# Recognition of ribosomal protein uS14 by a two-helix minibinder

The target was uS14 from *Dechloromonas aromatica*, a protein of the small ribosomal subunit. Its binding site was extended and largely helical, with lysines and arginines interspersed among hydrophobic patches.

Target sequence: MAKLALINREEKRRKLVAQYAKKRAALEAIITNVSLSDEERYEARLKMQALPRNSSPSRLRNRCQLTGRPRGVFRKFGLCRHKIRELAFNGEVPGVVKASW

Starting binder, 88 residues: HHHETEAEKAERRREYRIILNTYKADKKNLTIDIKMLQSNLAELLGDGDDSPDYREAKAEDRREIKEWKAERAEAKISIKVLKWLIKQ

Backbone model:
């Protein structure tokens, strides 16, 4: 079969997307259900973000959810990815070395 | 400035642990994802094909490996920060 590595590469991704499709749909249903508590929906967003990158039909969605500005739920705890980065970069946390970018 | 009660501290720690467990899962899954791309890249190189579609696939995999390694490093930092915050 010609182009075997390309075919295998695409098939592996296709299988992973299919494997996680039901789980992603269940989490999306929780996230979009406005009658559920903010905490439930927030936890579903966190679970969605942690799913394998190769299982995503669109990898952009996972990146945006983790780095987004907080609305509602993040305000309660005052903690998001931006704040975690700020603490790490200010040298306030023992054992964390600032990365050179 | 309001002093944090023990009940408030316990609630904060519970919620930080939920976030911490998410970063631990993310780091684990990024490791699996990176290994899959490294395997794909090795297969592409092993075929020895230098056509435009092979070149594009190799470049994409190399770019994503680099990007996901950076995301994993960030998850490692987030895990350390959250463990420290939980102890405060």
């Amino acid at each position: 079969m010609a182009k075997l590595a390309l075919i295998n590469r695409e098939e592996k991704r296709r299988k992973l997307v299919a494997q996680y499709a039901k789980k992603r749909a269940a989490l999306e249903a929780i996230i979009t259900n406005v009658s559920l508590s903010d905490e439930e929906r927030y936890e579903a967003r966190l679970k969605m973000q942690a799913l394998p990158r190769n299982s995503s039909p669109s990898r952009l969605r996972n990146r945006c959810q983790l780095t987004g500005r907080p609305r509602g739920v993040f305000r309660k705890f005052g903690l998001c990815r931006h704040k975690i980065r700020e603490l790490a970069f200010n040298g306030e946390v023992p054992g964390v070395v600032k990365a050179s970018w | 400035h309001h002093h944090e009660t023990e009940a408030e501290k316990a609630e904060r720690r519970r919620e930080y642990r939920i976030i911490l467990n998410t970063y631990k899962a993310d780091k684990k899954n990024l490791t699996i994802d990176i290994k899959m791309l490294q395997s794909n890249l090795a297969e592409l190189l092993g075929d020895g094909d230098d056509s435009p579609d092979y070149r594009e696939a190799k470049a994409e995999d190399r770019r994503e490996i680099k990007e996901w390694k950076a995301e994993r490093a960030e998850a490692k930092i987030s895990i350390k920060v959250l463990k420290w915050l939980i102890k405060q």

Every structure and binding outcome described here came from prediction, and nothing was measured. Each candidate was made from the best design so far, called the working design, and compared with it. Substitutions were carried forward only where stated.

## The middle of the first helix and the turn

The first candidate combined T22Y and P52R. Binder T22, in the first helix, rested on target L46, while binder P52, at the start of the second, had no lasting partner. Predicted affinity increased, and both substitutions entered the working design. Y22 spread across target L46, Q49 and A50, whereas R52 remained unengaged. The broad aromatic ring was the likelier contributor, although the two were not tested apart.

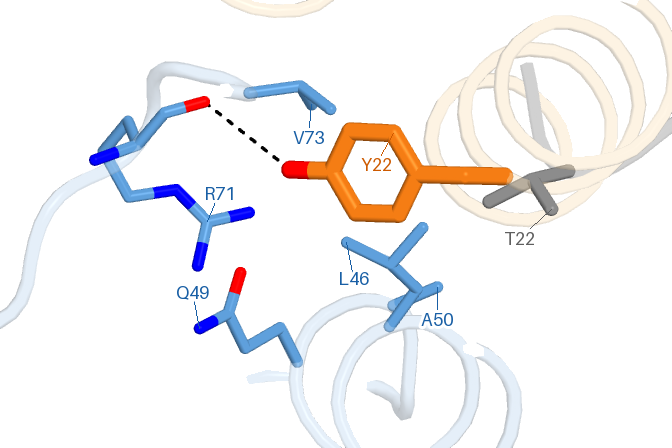
T22Y beside target L46, Q49 and A50, with the old side chain gray, the new one orange and target residues blue. Only one of the repeated predictions is pictured each time, with dashes for its possible hydrogen bonds; the text counts only contacts that most of the models share.

Y16I replaced a first-helix tyrosine that lay against target L79. The ranking was essentially unchanged. Isoleucine still reached L79, suggesting that this hydrophobic contact did not require a ring.

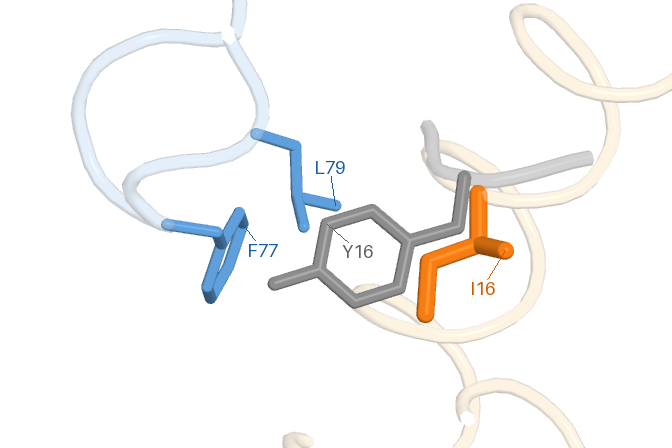
Y16I near target F77 and L79.

D47E and D53E lengthened the acids flanking the binder's turn. D47 had hydrogen-bonded to the backbone of target A5, and D53 had paired with target K3 while touching L6. The candidate ranked level with the working design. Both glutamates preserved those interactions, and E47 also reached target L4, apparently too small an addition to matter here.

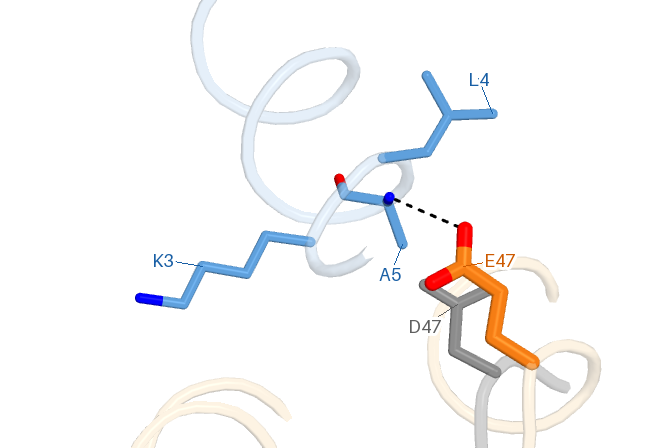
D47E alongside target K3, L4 and A5.

I19L, D26L and D47E came together in the first helix. Binder I19 had touched target V73, D26 had formed a salt bridge with target R53, and D47 had bonded to the A5 backbone. This combination underperformed in silico. The binder shifted, placing L19 against target G78 and L79 and L26 against Q49, while E47 held on to A5. The rearrangement may have been costly, but no single substitution could be blamed.

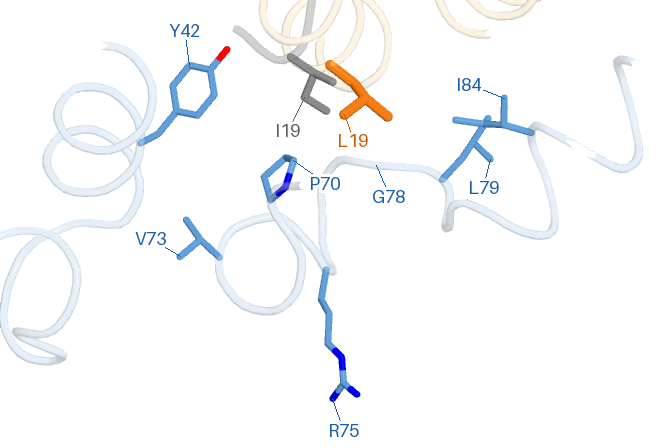
I19L among target V73, G78 and L79.

Another candidate paired I19L with D53E, altering the binder's contacts with target V73 and with K3 and L6, respectively. Predicted affinity held steady. L19 settled on target F74 and L79, and E53 kept L6 but lost the K3 salt bridge. At position 19, one hydrophobic contact seemingly stood in for another.

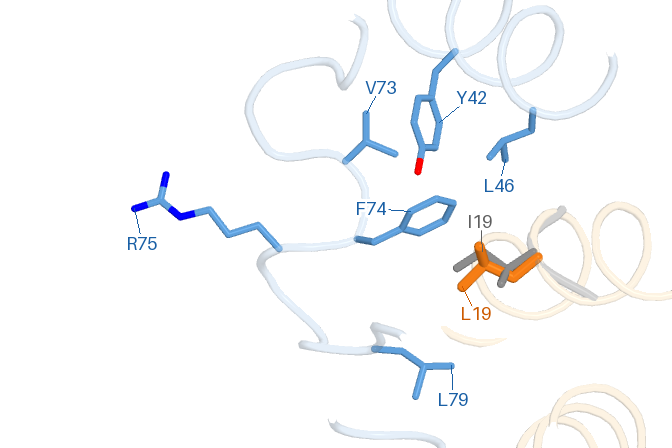
I19L with target V73, F74 and L79.

I19L, D26L and D53E were then combined, replacing the binder residues that met target V73, R53, and K3 and L6. The result ranked neither higher nor lower. L19 only grazed the target, L26 lay on target A50, and E53 retained L6. The new nonpolar contact at position 26 may have balanced the losses.

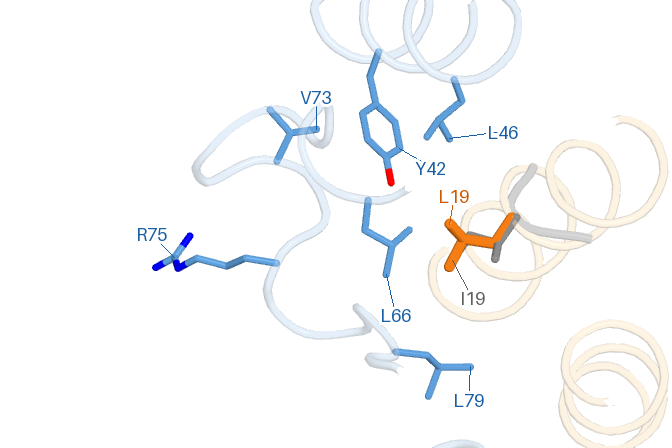
I19L amid target Y42, L66, V73 and L79.

In the next candidate, I19L accompanied D47E and D53E, at positions facing target V73, the A5 backbone, and K3 and L6. It performed much like the working design in silico. L19 met target F77 and L79, while the glutamates kept the aspartates' contacts and added L4. Leucine 19 had found different neighbors in each model, which suggested that it lacked a defined pocket.

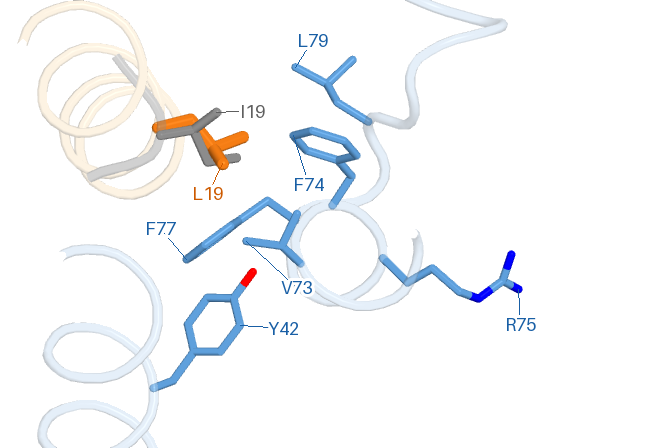
I19L near target V73, F77 and L79.

## Polar side chains along the helices

R14K and E43V changed first-helix residues that formed salt bridges: binder R14 with target E39, and binder E43 with target K12, alongside a hydrogen bond to N8. The candidate ranked lower. K14 scarcely reached target E39, and V43 merely brushed A5. Weaker charge pairing was a plausible cause, though the cost could have arisen at either position.

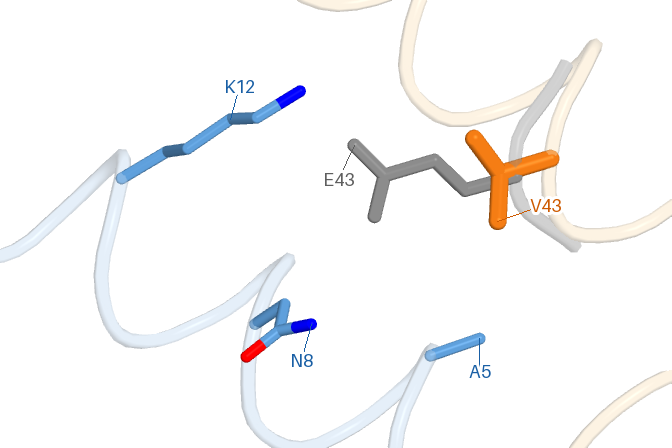
Binder substitution E43V beside target A5, N8 and K12.

E11Y, D33Q and D53W replaced three binder acids. E11 had met target K76 and F77, D53 had met K3 and L6, and D33 had hydrogen-bonded to the backbone of target R53 and N54 and to the N54 side chain. Predicted affinity decreased sharply. The binder could no longer be placed reliably, so new contacts could not be read. Glutamine may have fitted poorly into the short aspartate's hydrogen-bond network, but either aromatic residue could also have been responsible.

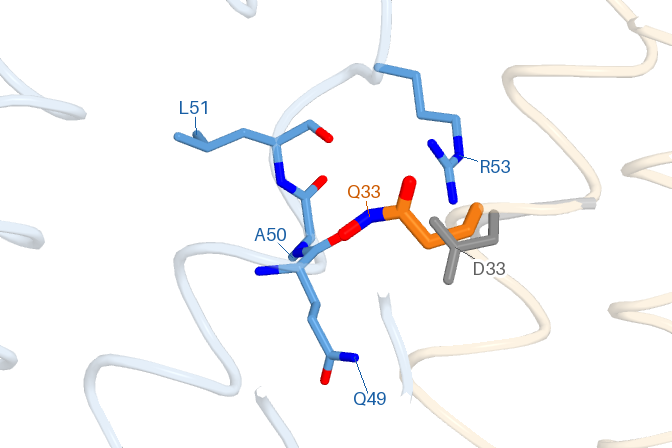
D33Q near target Q49, A50, L51 and R53, with the old binder superimposed on the new pose.

E15F and N40D both lay in the first helix, where E15 had touched target F77 and bonded to its backbone, and N40 had touched target R9 and bonded to K12. The ranking hardly moved. F15 nestled among target Y42, R69, F74, F77 and L79, and D40 formed a salt bridge with K12. Losses elsewhere, including binder M36 against target L16, may have offset these gains.

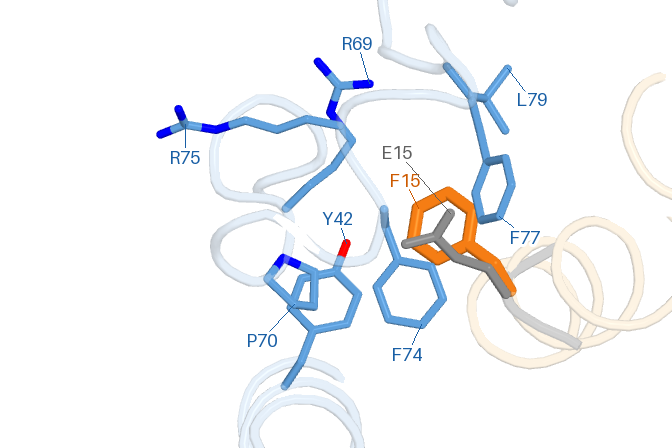
E15F surrounded by target Y42, R69, F74, F77 and L79.

E15D, A25V and E60D followed. Binder E15 had engaged target F77, A25 had skimmed A50, and E60, in the second helix, had paired with target R9. Predicted affinity was about the same. V25 made fuller contact with A50, but D15 lost the backbone hydrogen bond to F77 and D60 hardly reached R9. Added packing perhaps compensated for the shorter acids.

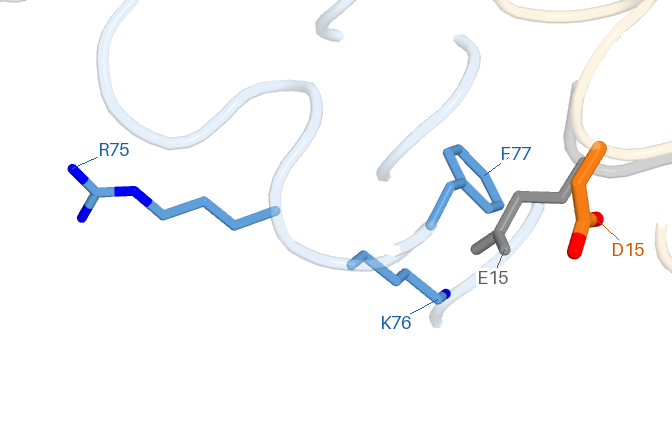
E15D next to target R75, K76 and F77.

## The target's central surface and amino-terminal helix

D26L, D47E and D53E were applied together. Binder D26 had paired with target R53, D47 had bonded to the A5 backbone, and D53 had contacted K3 and L6. This candidate outperformed the working design in silico and replaced it. L26 covered target A50, E47 added L4 to its A5 contact, and E53 stayed on L6.

Because the two glutamates alone had made no difference, D26L accounted for the gain in their company. A nonpolar side chain beside target A50 was probably worth more than the salt bridge, since charged groups are already well satisfied by water. The benefit depended on context, as neither candidate containing both D26L and I19L had improved.

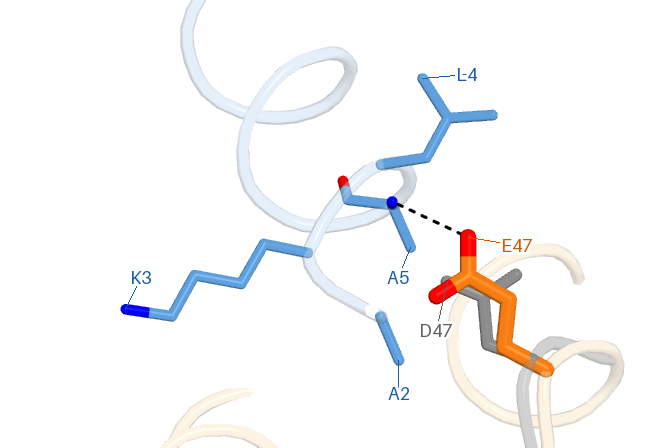
D47E against target A2, K3, L4 and A5.

A57E, in the second helix, replaced an alanine that touched target R9. The candidate ranked slightly higher and became the working design. E57 formed a salt bridge with R9 and leaned on target L6, a sensible match for a mixed basic and nonpolar surface. Binder E60 lost its own bridge to R9, which may explain why the gain was small.

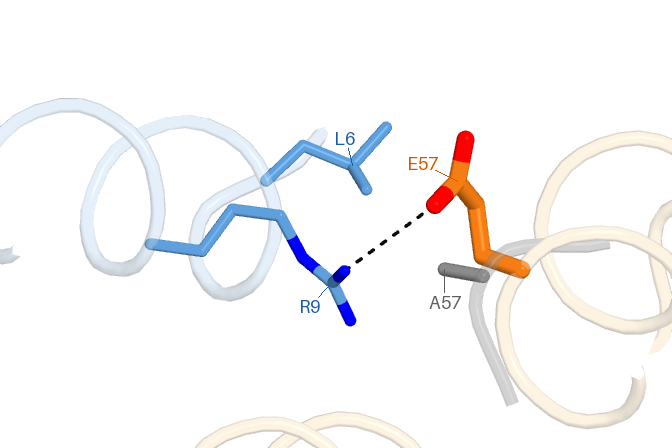
A57E with target L6 and R9.

## The target's carboxy-terminal region and the ends of the interface

E74L altered a second-helix glutamate that bridged target R81 and R85 and rested on W101. Predicted affinity decreased. Leucine kept only a packing contact with R81. As the sole substitution, it gave good grounds to infer that this arginine pair favored a negatively charged partner.

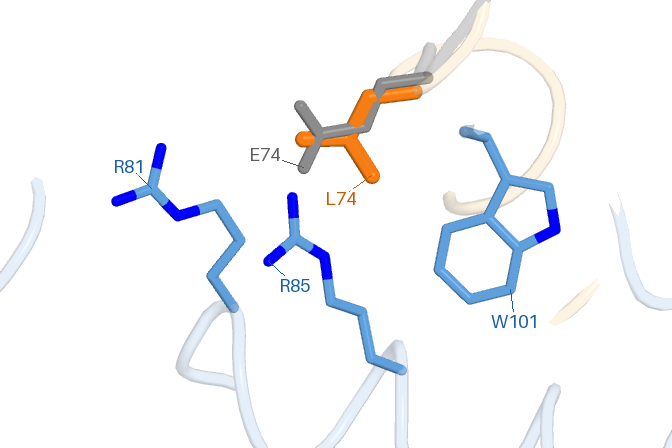
E74L facing target R81, R85 and W101.

I18N, E47F and K80I were spread along the binder. I18 had lain against target E39, Y42 and E43, E47 had engaged L4 and the A5 backbone, and K80 had touched V96. Together they underperformed in silico. N18 hydrogen-bonded to target E43 but covered less of that helix, F47 met target M1, A2 and A5 without the backbone bond, and I80 stayed on V96. Reduced packing at position 18 or added bulk at 47 could have contributed.

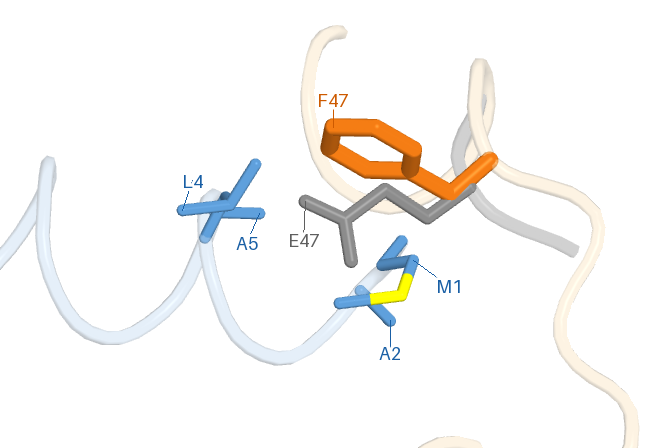
E47F among target M1, A2, L4 and A5.

E47S and D61F removed an acid from each binder helix, the first contacting target L4 and A5 and the second paired with R9. No clear change in rank resulted. S47 had no persistent partner, and F61 lay against R9. The contacts of E47 thus appeared dispensable here, and binder E57 may have provided enough countercharge for the arginine.

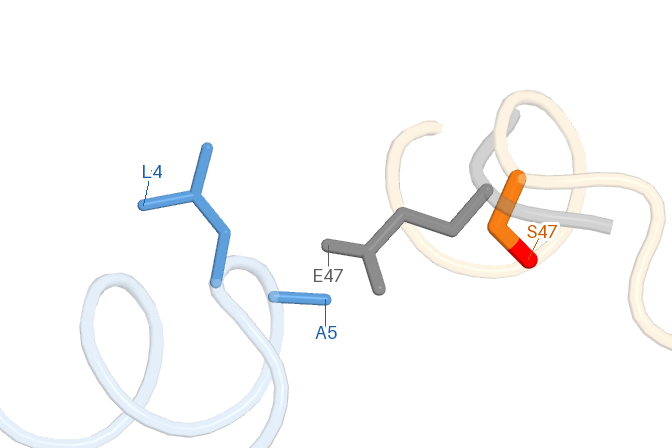
E47S near target L4 and A5.

E6K, I19L and N40D all fell in the first helix. Binder E6 had no regular contact, I19 now sat on target F77 and C80, and N40 met R9 and K12. The candidate ranked below the working design. K6 remained free, D40 paired with K12, and L19 moved to target P70 and F74, while binder Y16 lost target C80 and K83. Disturbance around position 19 was a possible cause, although I19L was never tested alone and had been tolerated in some combinations.

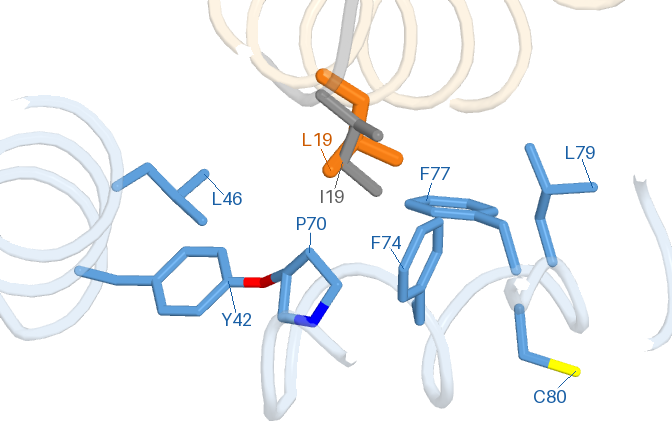
I19L with target P70, F74, F77 and C80.

E43S shortened the binder glutamate that hydrogen-bonded to target N8 and paired with K12. Predicted affinity remained similar. Serine gave up both interactions and only skimmed target A5, so the salt bridge seemed inessential. The earlier decline with R14K and E43V may therefore have reflected the change at position 14, or the poor suitability of valine for helices.

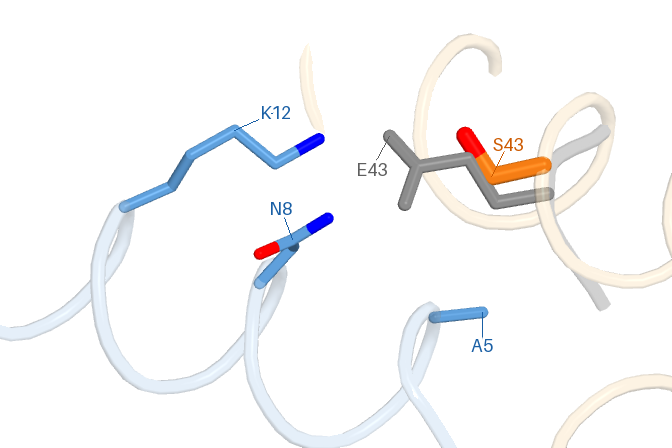
Binder substitution E43S beside target A5, N8 and K12.

E57Y and W84I lay toward opposite ends of the second helix. E57 had touched target L6 and paired with R9, and W84 had covered target L87, V93 and P94. The pair ranked lower. Y57 kept both neighbors without the salt bridge, while I84 touched V93, P94 and G95 but no longer L87. The loss of charge, of the broad indole surface, or of both probably contributed.

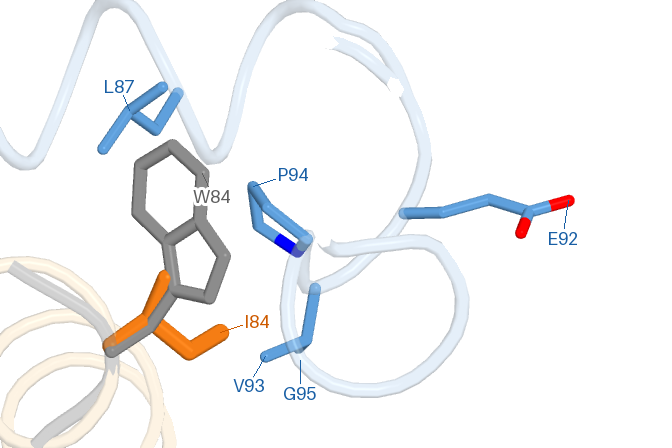
W84I alongside target L87, V93, P94 and G95.

## The interface as a whole

The best design was the working design reached with A57E, which also carried T22Y, D26L, D47E, P52R and D53E. It ranked far above the start, and its interface was predicted with confidence.

Final binder: HHHETEAEKAERRREYRIILNYYKALKKNLTIDIKMLQSNLAELLGEGDDSREYREEKAEDRREIKEWKAERAEAKISIKVLKWLIKQ

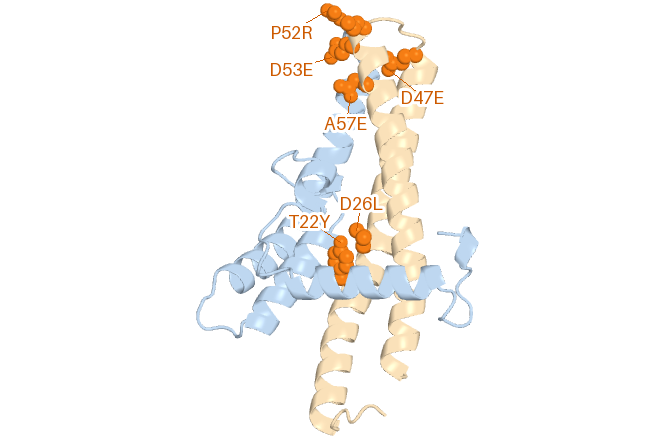
The final complex, with the target pale blue, the binder pale orange and side chains that differ from the start as orange spheres.

The predictions favored nonpolar coverage of target L46, Q49 and A50, supplied by an aromatic residue at binder position 22 and leucine at 26. They also favored acids opposite particular arginines: binder E74 against target R81 and R85 and, more modestly, E57 against R9. Binder D33 at the target's R53–N54 backbone, R14 and I18 near target E39, and W84 on the L87, V93 and P94 patch all seemed worth keeping, although each was changed only alongside other residues.

Binder positions 16, 43, 47 and 61 tolerated at least one replacement, and additional contacts did not reliably raise predicted affinity. The models argued against a hydrophobic residue in place of E74 and, most strongly, against the combined replacement of E11, D33 and D53 with larger neutral side chains. They also favored keeping isoleucine at binder position 19, where no candidate carrying leucine ranked higher.